# Nanobody variants against a Biomphalaria glabrata C-type lectin domain-containing protein

Target sequence: MKYIQLQLIFLSLEILYLGGQRVNLQIKCRKFGYEMQTLRSATKCLSWNRDNVTFTEAKEHCEANGGFLATFKTEDEVALATTSKIWHFWVGLDDMQSQGMYRWHDDGTIAQNVKDIFKFQDMTRRPISADCASFMPSFSSHILTFCDTKAGFVCEIRAAS

Starting nanobody (VHH): QVQLVESGGGSVQAGGSLRLSCVASGDGIRINKVGWFRQAPGKEREGVAALFNDNGRTYYADSVKGRFTVSLDNAKNTVYLQMNSLKPEDTALYYCAAYLRDADGNPVGEQFDYWGQGTQVTVSA

A model of the two together, with the target as the first chain:
Amino acid sequence: MKYIQLQLIFLSLEILYLGGQRVNLQIKCRKFGYEMQTLRSATKCLSWNRDNVTFTEAKEHCEANGGFLATFKTEDEVALATTSKIWHFWVGLDDMQSQGMYRWHDDGTIAQNVKDIFKFQDMTRRPISADCASFMPSFSSHILTFCDTKAGFVCEIRAAS
Amino acid sequence: QVQLVESGGGSVQAGGSLRLSCVASGDGIRINKVGWFRQAPGKEREGVAALFNDNGRTYYADSVKGRFTVSLDNAKNTVYLQMNSLKPEDTALYYCAAYLRDADGNPVGEQFDYWGQGTQVTVSA
Repeated sequence: MKYIQLQLIFLSLEILYLGGQRVNLQIKCRKFGYEMQTLRSATKCLSWNRDNVTFTEAKEHCEANGGFLATFKTEDEVALATTSKIWHFWVGLDDMQSQGMYRWHDDGTIAQNVKDIFKFQDMTRRPISADCASFMPSFSSHILTFCDTKAGFVCEIRAAS
Repeated sequence: QVQLVESGGGSVQAGGSLRLSCVASGDGIRINKVGWFRQAPGKEREGVAALFNDNGRTYYADSVKGRFTVSLDNAKNTVYLQMNSLKPEDTALYYCAAYLRDADGNPVGEQFDYWGQGTQVTVSA
């Protein structure tokens, strides 16, 4: 019975920790005027920006508030991005460090299955120059384009690092 | 008044070709970005092809790649979808939608506010 009590104590501590993280993210979101979204896979704190800027300008804007260009990796995250009223917006994925290796801005990991991510491109004929990722809600898909193209952008703040 | 008007739909046998047109009308209006979309009965609308006029890049769904070509005639403010090697699975109502700019380069509307009425493509076996 000590074993079962110990497991209930660990579960209770995990629930308190996760509850505290949600409240801290809520406070941080409100402070910056960002929108909090709760998904099955994650809770995201997002700012939707219509101003048309280059990828680098968007990235610098998001980083100035301690965030990053938002990432949309899972089906429910992509569904959230698809609800946007911004026609075309920058997201946190690019291959600027190493051509053909697209890195997510939130955790620095290399994107896998890029042909599933960029559904409307032939990834076997990718451009030689570094490409930046954007999202088009009307296509429910990420799009690679030149990084000096002007587009809207979405910033994300995360509670813990 | 700003309008997008599709044309060129019709009935064709499998293996045939059609060319769809989408004309953007309005004084000083130009196409900045354009997409072709389709919706078959009982299915969700899906993107087919897109063209970004500012950098010339085109995008295609896997199901149409190598068979469909999107192009733009800036002088006529007209986007085309050339559809070759048509299959019964291509049967759908086809729409164009655009992000437009005025003569000063300012956006007209806020997103894909401008859609055509659609043109029917029917491909028989």

The site on this snail protein includes strand residues Met136 and Ile143 to Thr145, helical Ser138 and Phe139, and loops bearing Arg50, Trp87, His88, Phe120, Gln121, Phe146 and Thr149. The starting nanobody covers the strands and nearby loops with CDR2, rests its framework against the helix and target Phe120, and reaches target Arg50 and Trp87 with CDR3. Numbering is sequential along each chain and follows no antibody scheme.

All structures here are computed, and every effect on binding is a prediction drawn from them, not a measurement. Each variant makes one change to the template, meaning the best design so far, and is compared with it.

## 1. A50S

Ala50 in CDR2 packs against target Phe139. Changing it to serine is expected to reduce affinity, and the variant has no reliable modeled pose. A hydroxyl probably fits poorly against a nonpolar ring, where it would give up water without gaining a good partner.

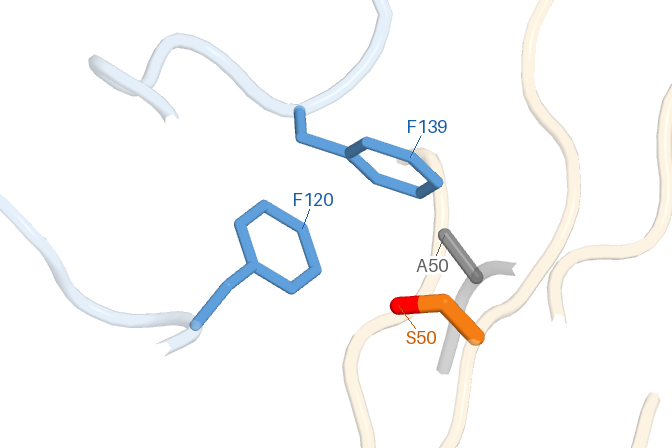
A50S, with the old side chain in gray, the new one in orange, and target Phe120 and Phe139 in blue. Only one of the repeated predictions is pictured each time, with dashes for its possible hydrogen bonds; the text counts only contacts that most of the models share.

## 2. Y59K

Tyr59 in CDR2 lies against target Phe120, Gln121 and Ile143 and hydrogen-bonds to the backbone of Leu144. With lysine here, the predicted effect is negative. The binder's placement becomes uncertain, likely because a flexible, charged chain replaces neither the broad ring nor its precisely held hydroxyl.

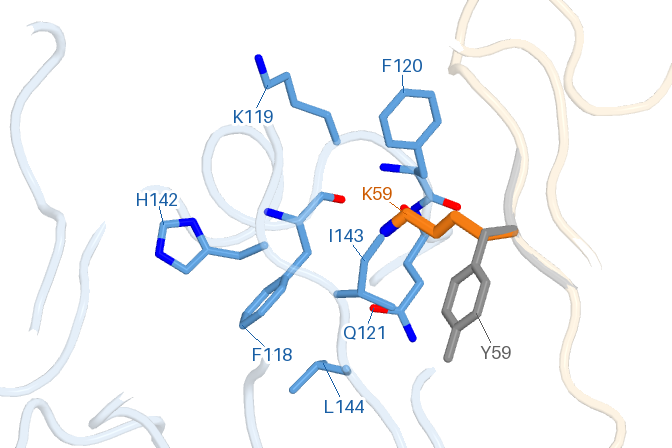
Y59K laid onto the template's pose, with target Phe120, Gln121, Ile143 and Leu144.

## 3. A50W

This change puts tryptophan in place of CDR2 Ala50, whose methyl group meets target Phe139. The variant comes out behind in the prediction, with no dependable pose. Taken with the serine result, this suggests a tight space suited to a small, nonpolar side chain.

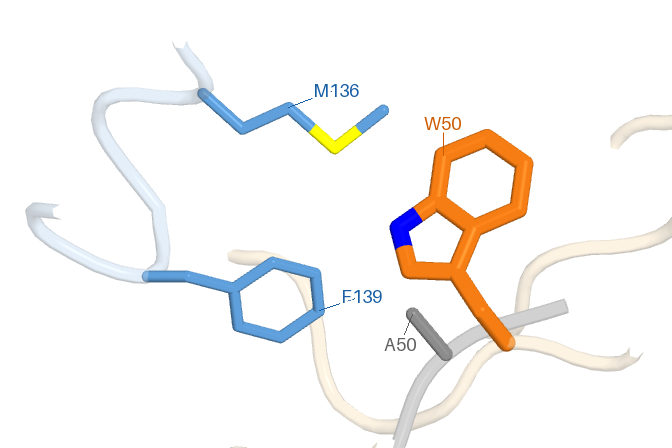
A50W beside target Met136 and Phe139.

## 4. Q111Y

Gln111 in CDR3 only grazes target Arg50, Ile86 and Trp87. Tyrosine at this position is predicted to be deleterious. No clear pose emerges; the rigid ring may be hard to accommodate, but the light original contacts do not explain the loss.

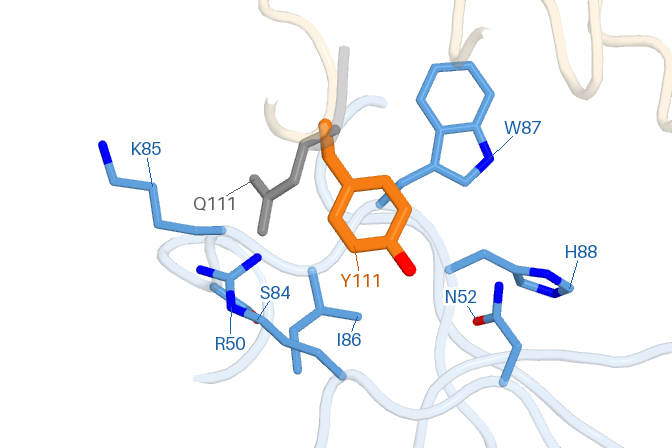
Q111Y near target Arg50, Lys85, Ile86 and Trp87.

## 5. F52W

Phe52 in CDR2, nestled against target His88, Met136 and Ile143, becomes tryptophan. The change is expected to reduce affinity, and the complex cannot be modeled with confidence. Phenylalanine may already fill this largely hydrophobic patch, leaving little room for an indole.

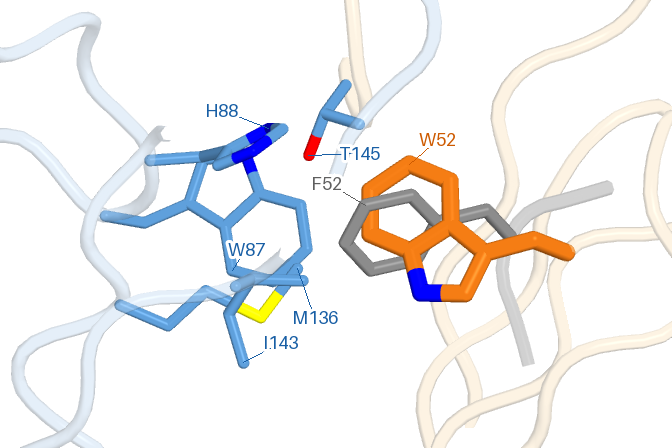
F52W among target His88, Met136 and Ile143.

## 6. P107I

Pro107 in CDR3 has no consistent contact with the target. Replacing it with isoleucine is predicted to be beneficial, and this variant becomes the template.

Ile107 only brushes target Asn52. Elsewhere, binder Tyr59 gains a hydrogen bond to target Thr145, and framework Lys65 now rests on target Gln121. The benefit may be indirect: removing proline's backbone constraint could let the nanobody settle differently.

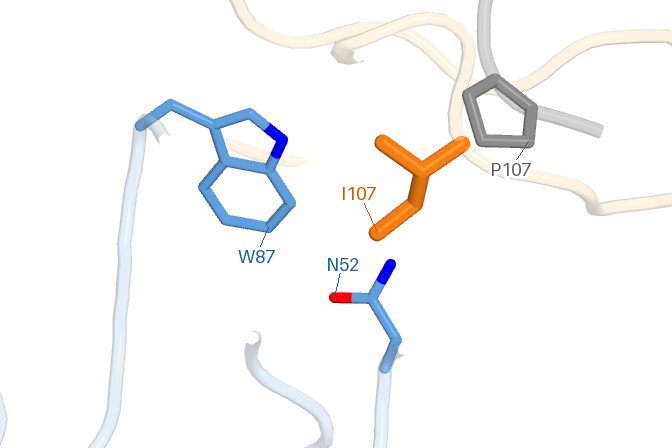
P107I with target Asn52 and Trp87.

## 7. Y99A

Tyr99 in CDR3 leans on target Trp87. Cut back to alanine, it gives a variant that comes out behind in the prediction and lacks a trustworthy pose. A methyl group presumably cannot supply the packing that the aromatic ring provides.

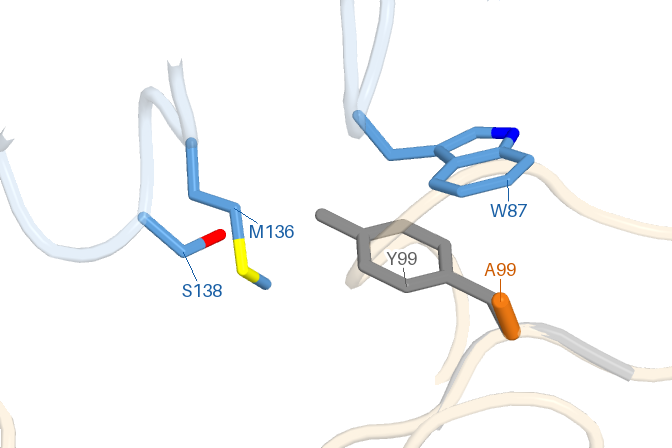
Y99A laid onto the template's pose, with target Trp87, Met136 and Ser138.

## 8. K33Y

Lys33 in CDR1 runs along target Trp87 and His88. The predicted effect of changing it to tyrosine is negative, and the binding arrangement is left unresolved. Lysine's slim, flexible chain and positive charge may suit these rings better than another bulky ring does.

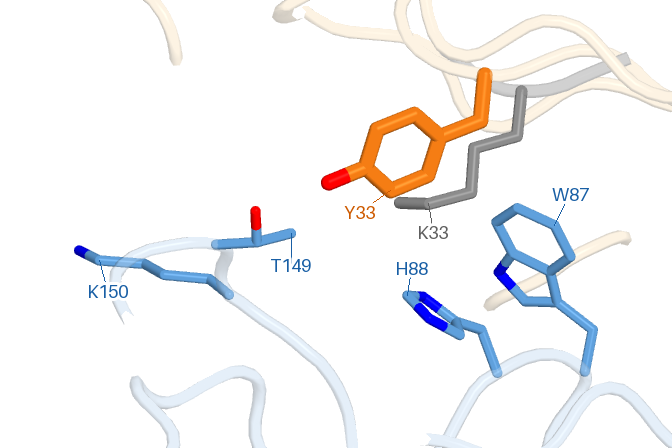
K33Y with target Trp87, His88, Thr149 and Lys150.

## 9. I107Y

Ile107 in CDR3, in glancing contact with target Asn52, becomes tyrosine. This is expected to reduce affinity, and no convincing pose results. The position appears sensitive to side-chain shape, with a compact, branched residue perhaps supporting the loop better than a large aromatic one.

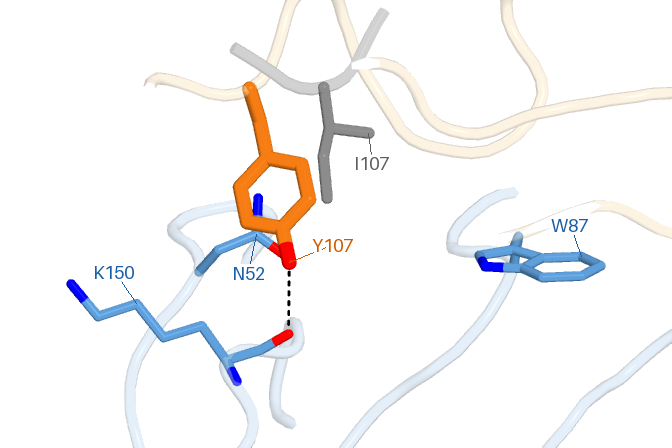
I107Y near target Asn52, Trp87 and Lys150.

## 10. Y99S

Serine replaces CDR3 Tyr99, the ring that sits against target Trp87. The change is predicted to be strongly deleterious, and the binder cannot be placed reliably. Both alanine and serine remove the ring, which points to lost packing as the shared cause. A short polar group may be especially unsuitable beside the indole.

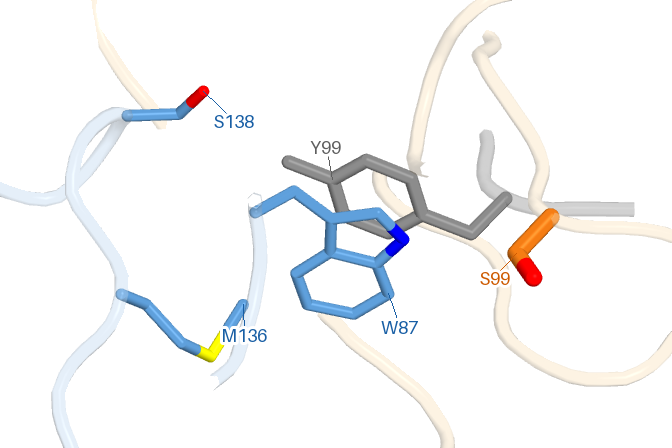
Y99S with target Trp87, Met136 and Ser138.

## 11. G109Y

Gly109 in CDR3 makes no lasting target contact. Its tyrosine variant comes out behind in the prediction, without a well-defined pose. Contacts offer no explanation, though the loop may need glycine's small size or backbone freedom.

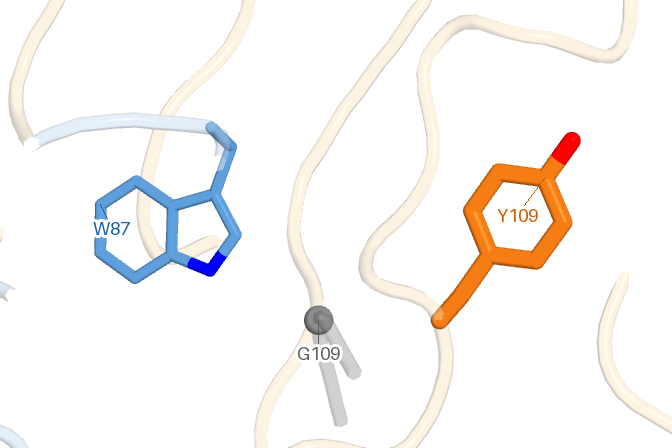
G109Y laid onto the template's pose, with target Trp87.

## 12. F112V

Phe112 in CDR3 packs against target Trp87. Changing it to valine is expected to enhance affinity, so F112V joins P107I in the template.

Val112 has no persistent target contact, and the contacts alone do not account for the gain. One possibility is that a smaller residue eases crowding between CDR3 and target Trp87.

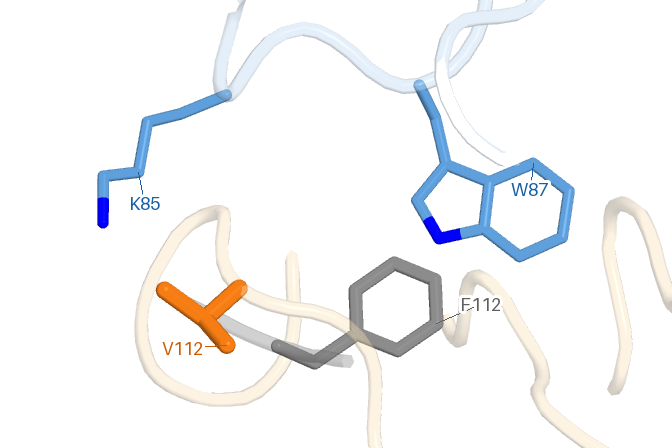
F112V with target Lys85 and Trp87.

## 13. N55D

Asn55 in CDR2 hydrogen-bonds to target Thr145 and Thr149. With aspartate in its place, the predicted effect is strongly negative, and the pose is uncertain. Aspartate has nearly the same shape, so the likely cause is its negative charge or the loss of the amide's ability to donate hydrogen bonds.

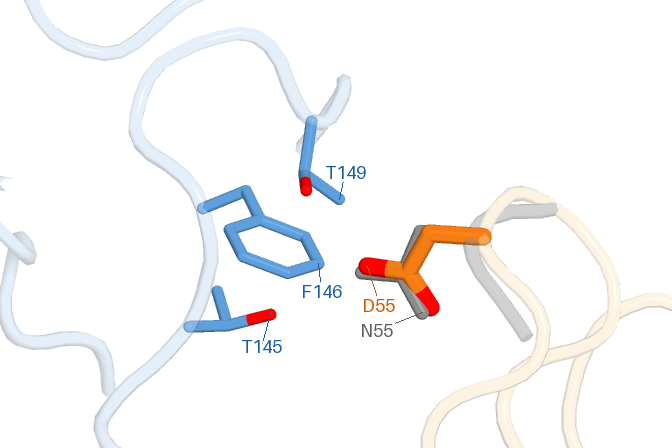
N55D laid onto the template's pose, with target Thr145, Phe146 and Thr149.

## 14. K33Y

On the template that now carries Val112, tyrosine replaces CDR1 Lys33, which still contacts target Trp87 and His88. The variant comes out far behind in the prediction, again with no reliable pose. A loss on both templates supports the idea that this spot suits a slender cationic chain better than a phenol ring.

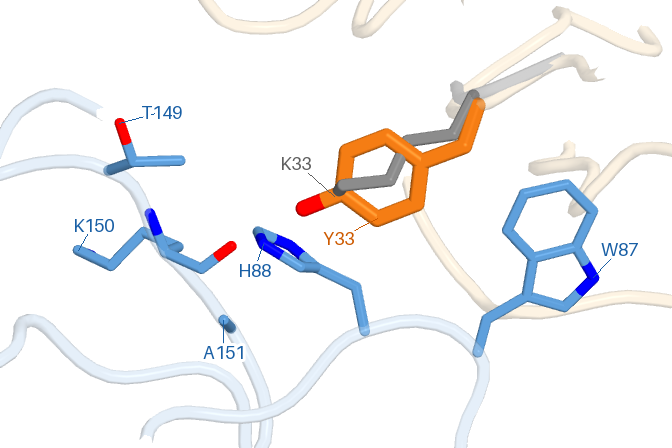
K33Y with target Trp87, His88, Thr149, Lys150 and Ala151.

## 15. A97V

Ala97, at the base of CDR3, makes only marginal contact with target Trp87. Valine here is expected to reduce affinity sharply. The model settles on no clear complex, and so light a contact hardly explains the loss. The branched side chain might disturb packing within the nanobody and shift CDR3.

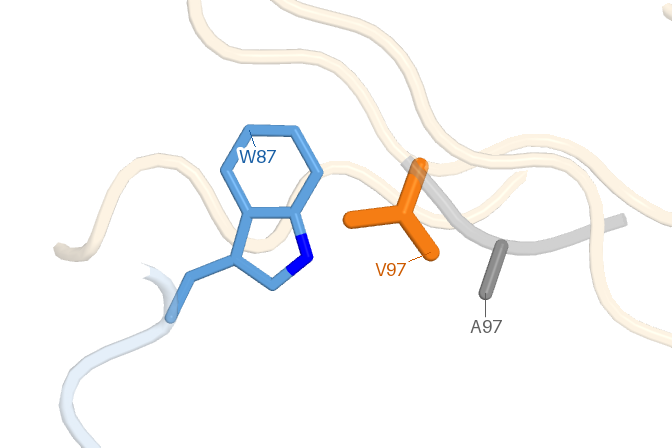
A97V beside target Trp87.

## 16. R57S

In the current template, CDR2 Arg57 forms a salt bridge with target Asp131 and lies across Thr145 and Phe146. Shortening it to serine is predicted to be beneficial, and the change is carried forward.

Ser57 merely skims target Thr145 and Phe146, and the salt bridge is gone, so the gain is not evident from the contacts. Desolvating and immobilizing a long arginine may cost more than its interactions return.

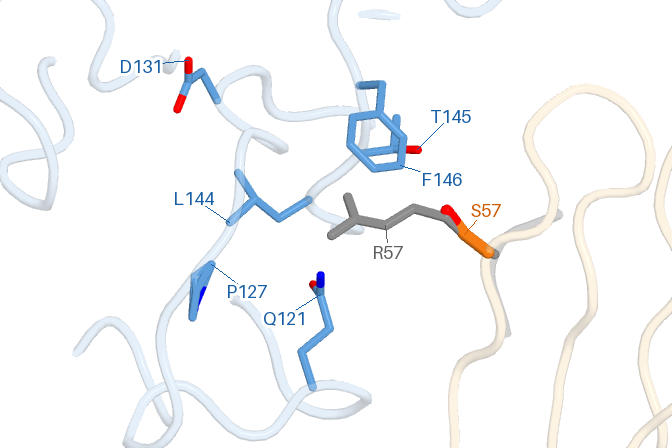
R57S with target Asp131, Thr145 and Phe146.

## 17. N55D

With Ser57 now nearby in CDR2, aspartate replaces Asn55, which hydrogen-bonds to target Thr145 and Thr149 and rests against Phe146. The change is predicted to be strongly deleterious, and the template stays as it is.

Asp55 keeps the packing on target Phe146 but bonds to neither threonine. Framework Phe37 gains contact with target Trp87, while hydrogen bonds disappear between binder Tyr59 and target Thr145, the backbones of binder Tyr60 and target Phe120, and binder Lys65 and the backbone of target Gln121. The amide therefore seems to help hold this whole stretch of the nanobody in register.

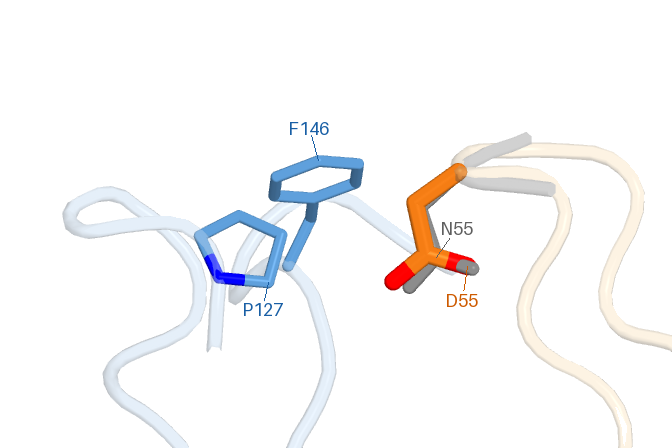
N55D with the template laid onto the variant's pose, showing target Pro127 and Phe146.

## The resulting design

The best design is variant 16, which combines R57S, P107I and F112V. It comes out far ahead of the starting nanobody in the prediction, and its interface is modeled with confidence.

Final sequence: QVQLVESGGGSVQAGGSLRLSCVASGDGIRINKVGWFRQAPGKEREGVAALFNDNGSTYYADSVKGRFTVSLDNAKNTVYLQMNSLKPEDTALYYCAAYLRDADGNIVGEQVDYWGQGTQVTVSA

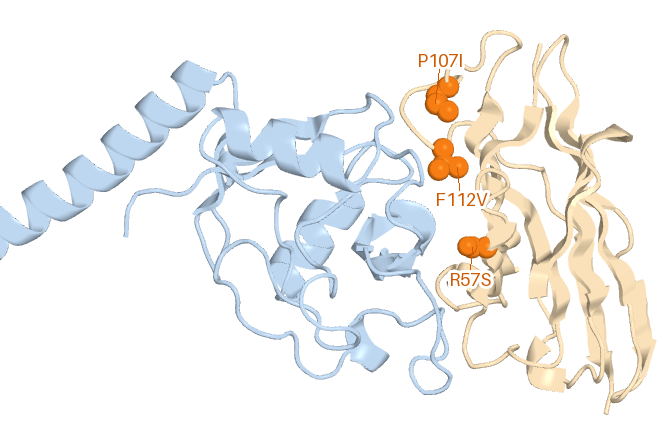
The whole final complex, with the target in pale blue, the binder in pale orange and the side chains changed from the start as orange spheres.

## What this target wants from a binder

In CDR2, the predictions favor a small nonpolar Ala50 against target Phe139, and Phe52 on target His88, Met136 and Ile143. They favor the neutral amide of Asn55 at target Thr145 and Thr149, and Tyr59 for both packing and hydrogen bonding along target Ile143 to Thr145. Against target Trp87, they favor the binder's aromatic Tyr99 and slender Lys33, which also bonds to the backbone of target Lys150.

Other modeled contacts are untested by substitution. Framework Phe37 meets the target helix, framework Tyr60, Ala61 and Lys65 engage the target loop at Phe120 and Gln121, and CDR3 Glu110 forms a salt bridge with target Arg50. Binder Gln111, preferred over tyrosine, pairs backbone to backbone with target Lys85.

At binder positions 57, 107 and 112, the predictions prefer serine, isoleucine and valine respectively, although these make little or no target contact. They disfavor aspartate at 55, serine at 50, loss of the ring at 59 or 99, extra bulk at 50, 52 or 97, and tyrosine at 33, 107, 109 or 111.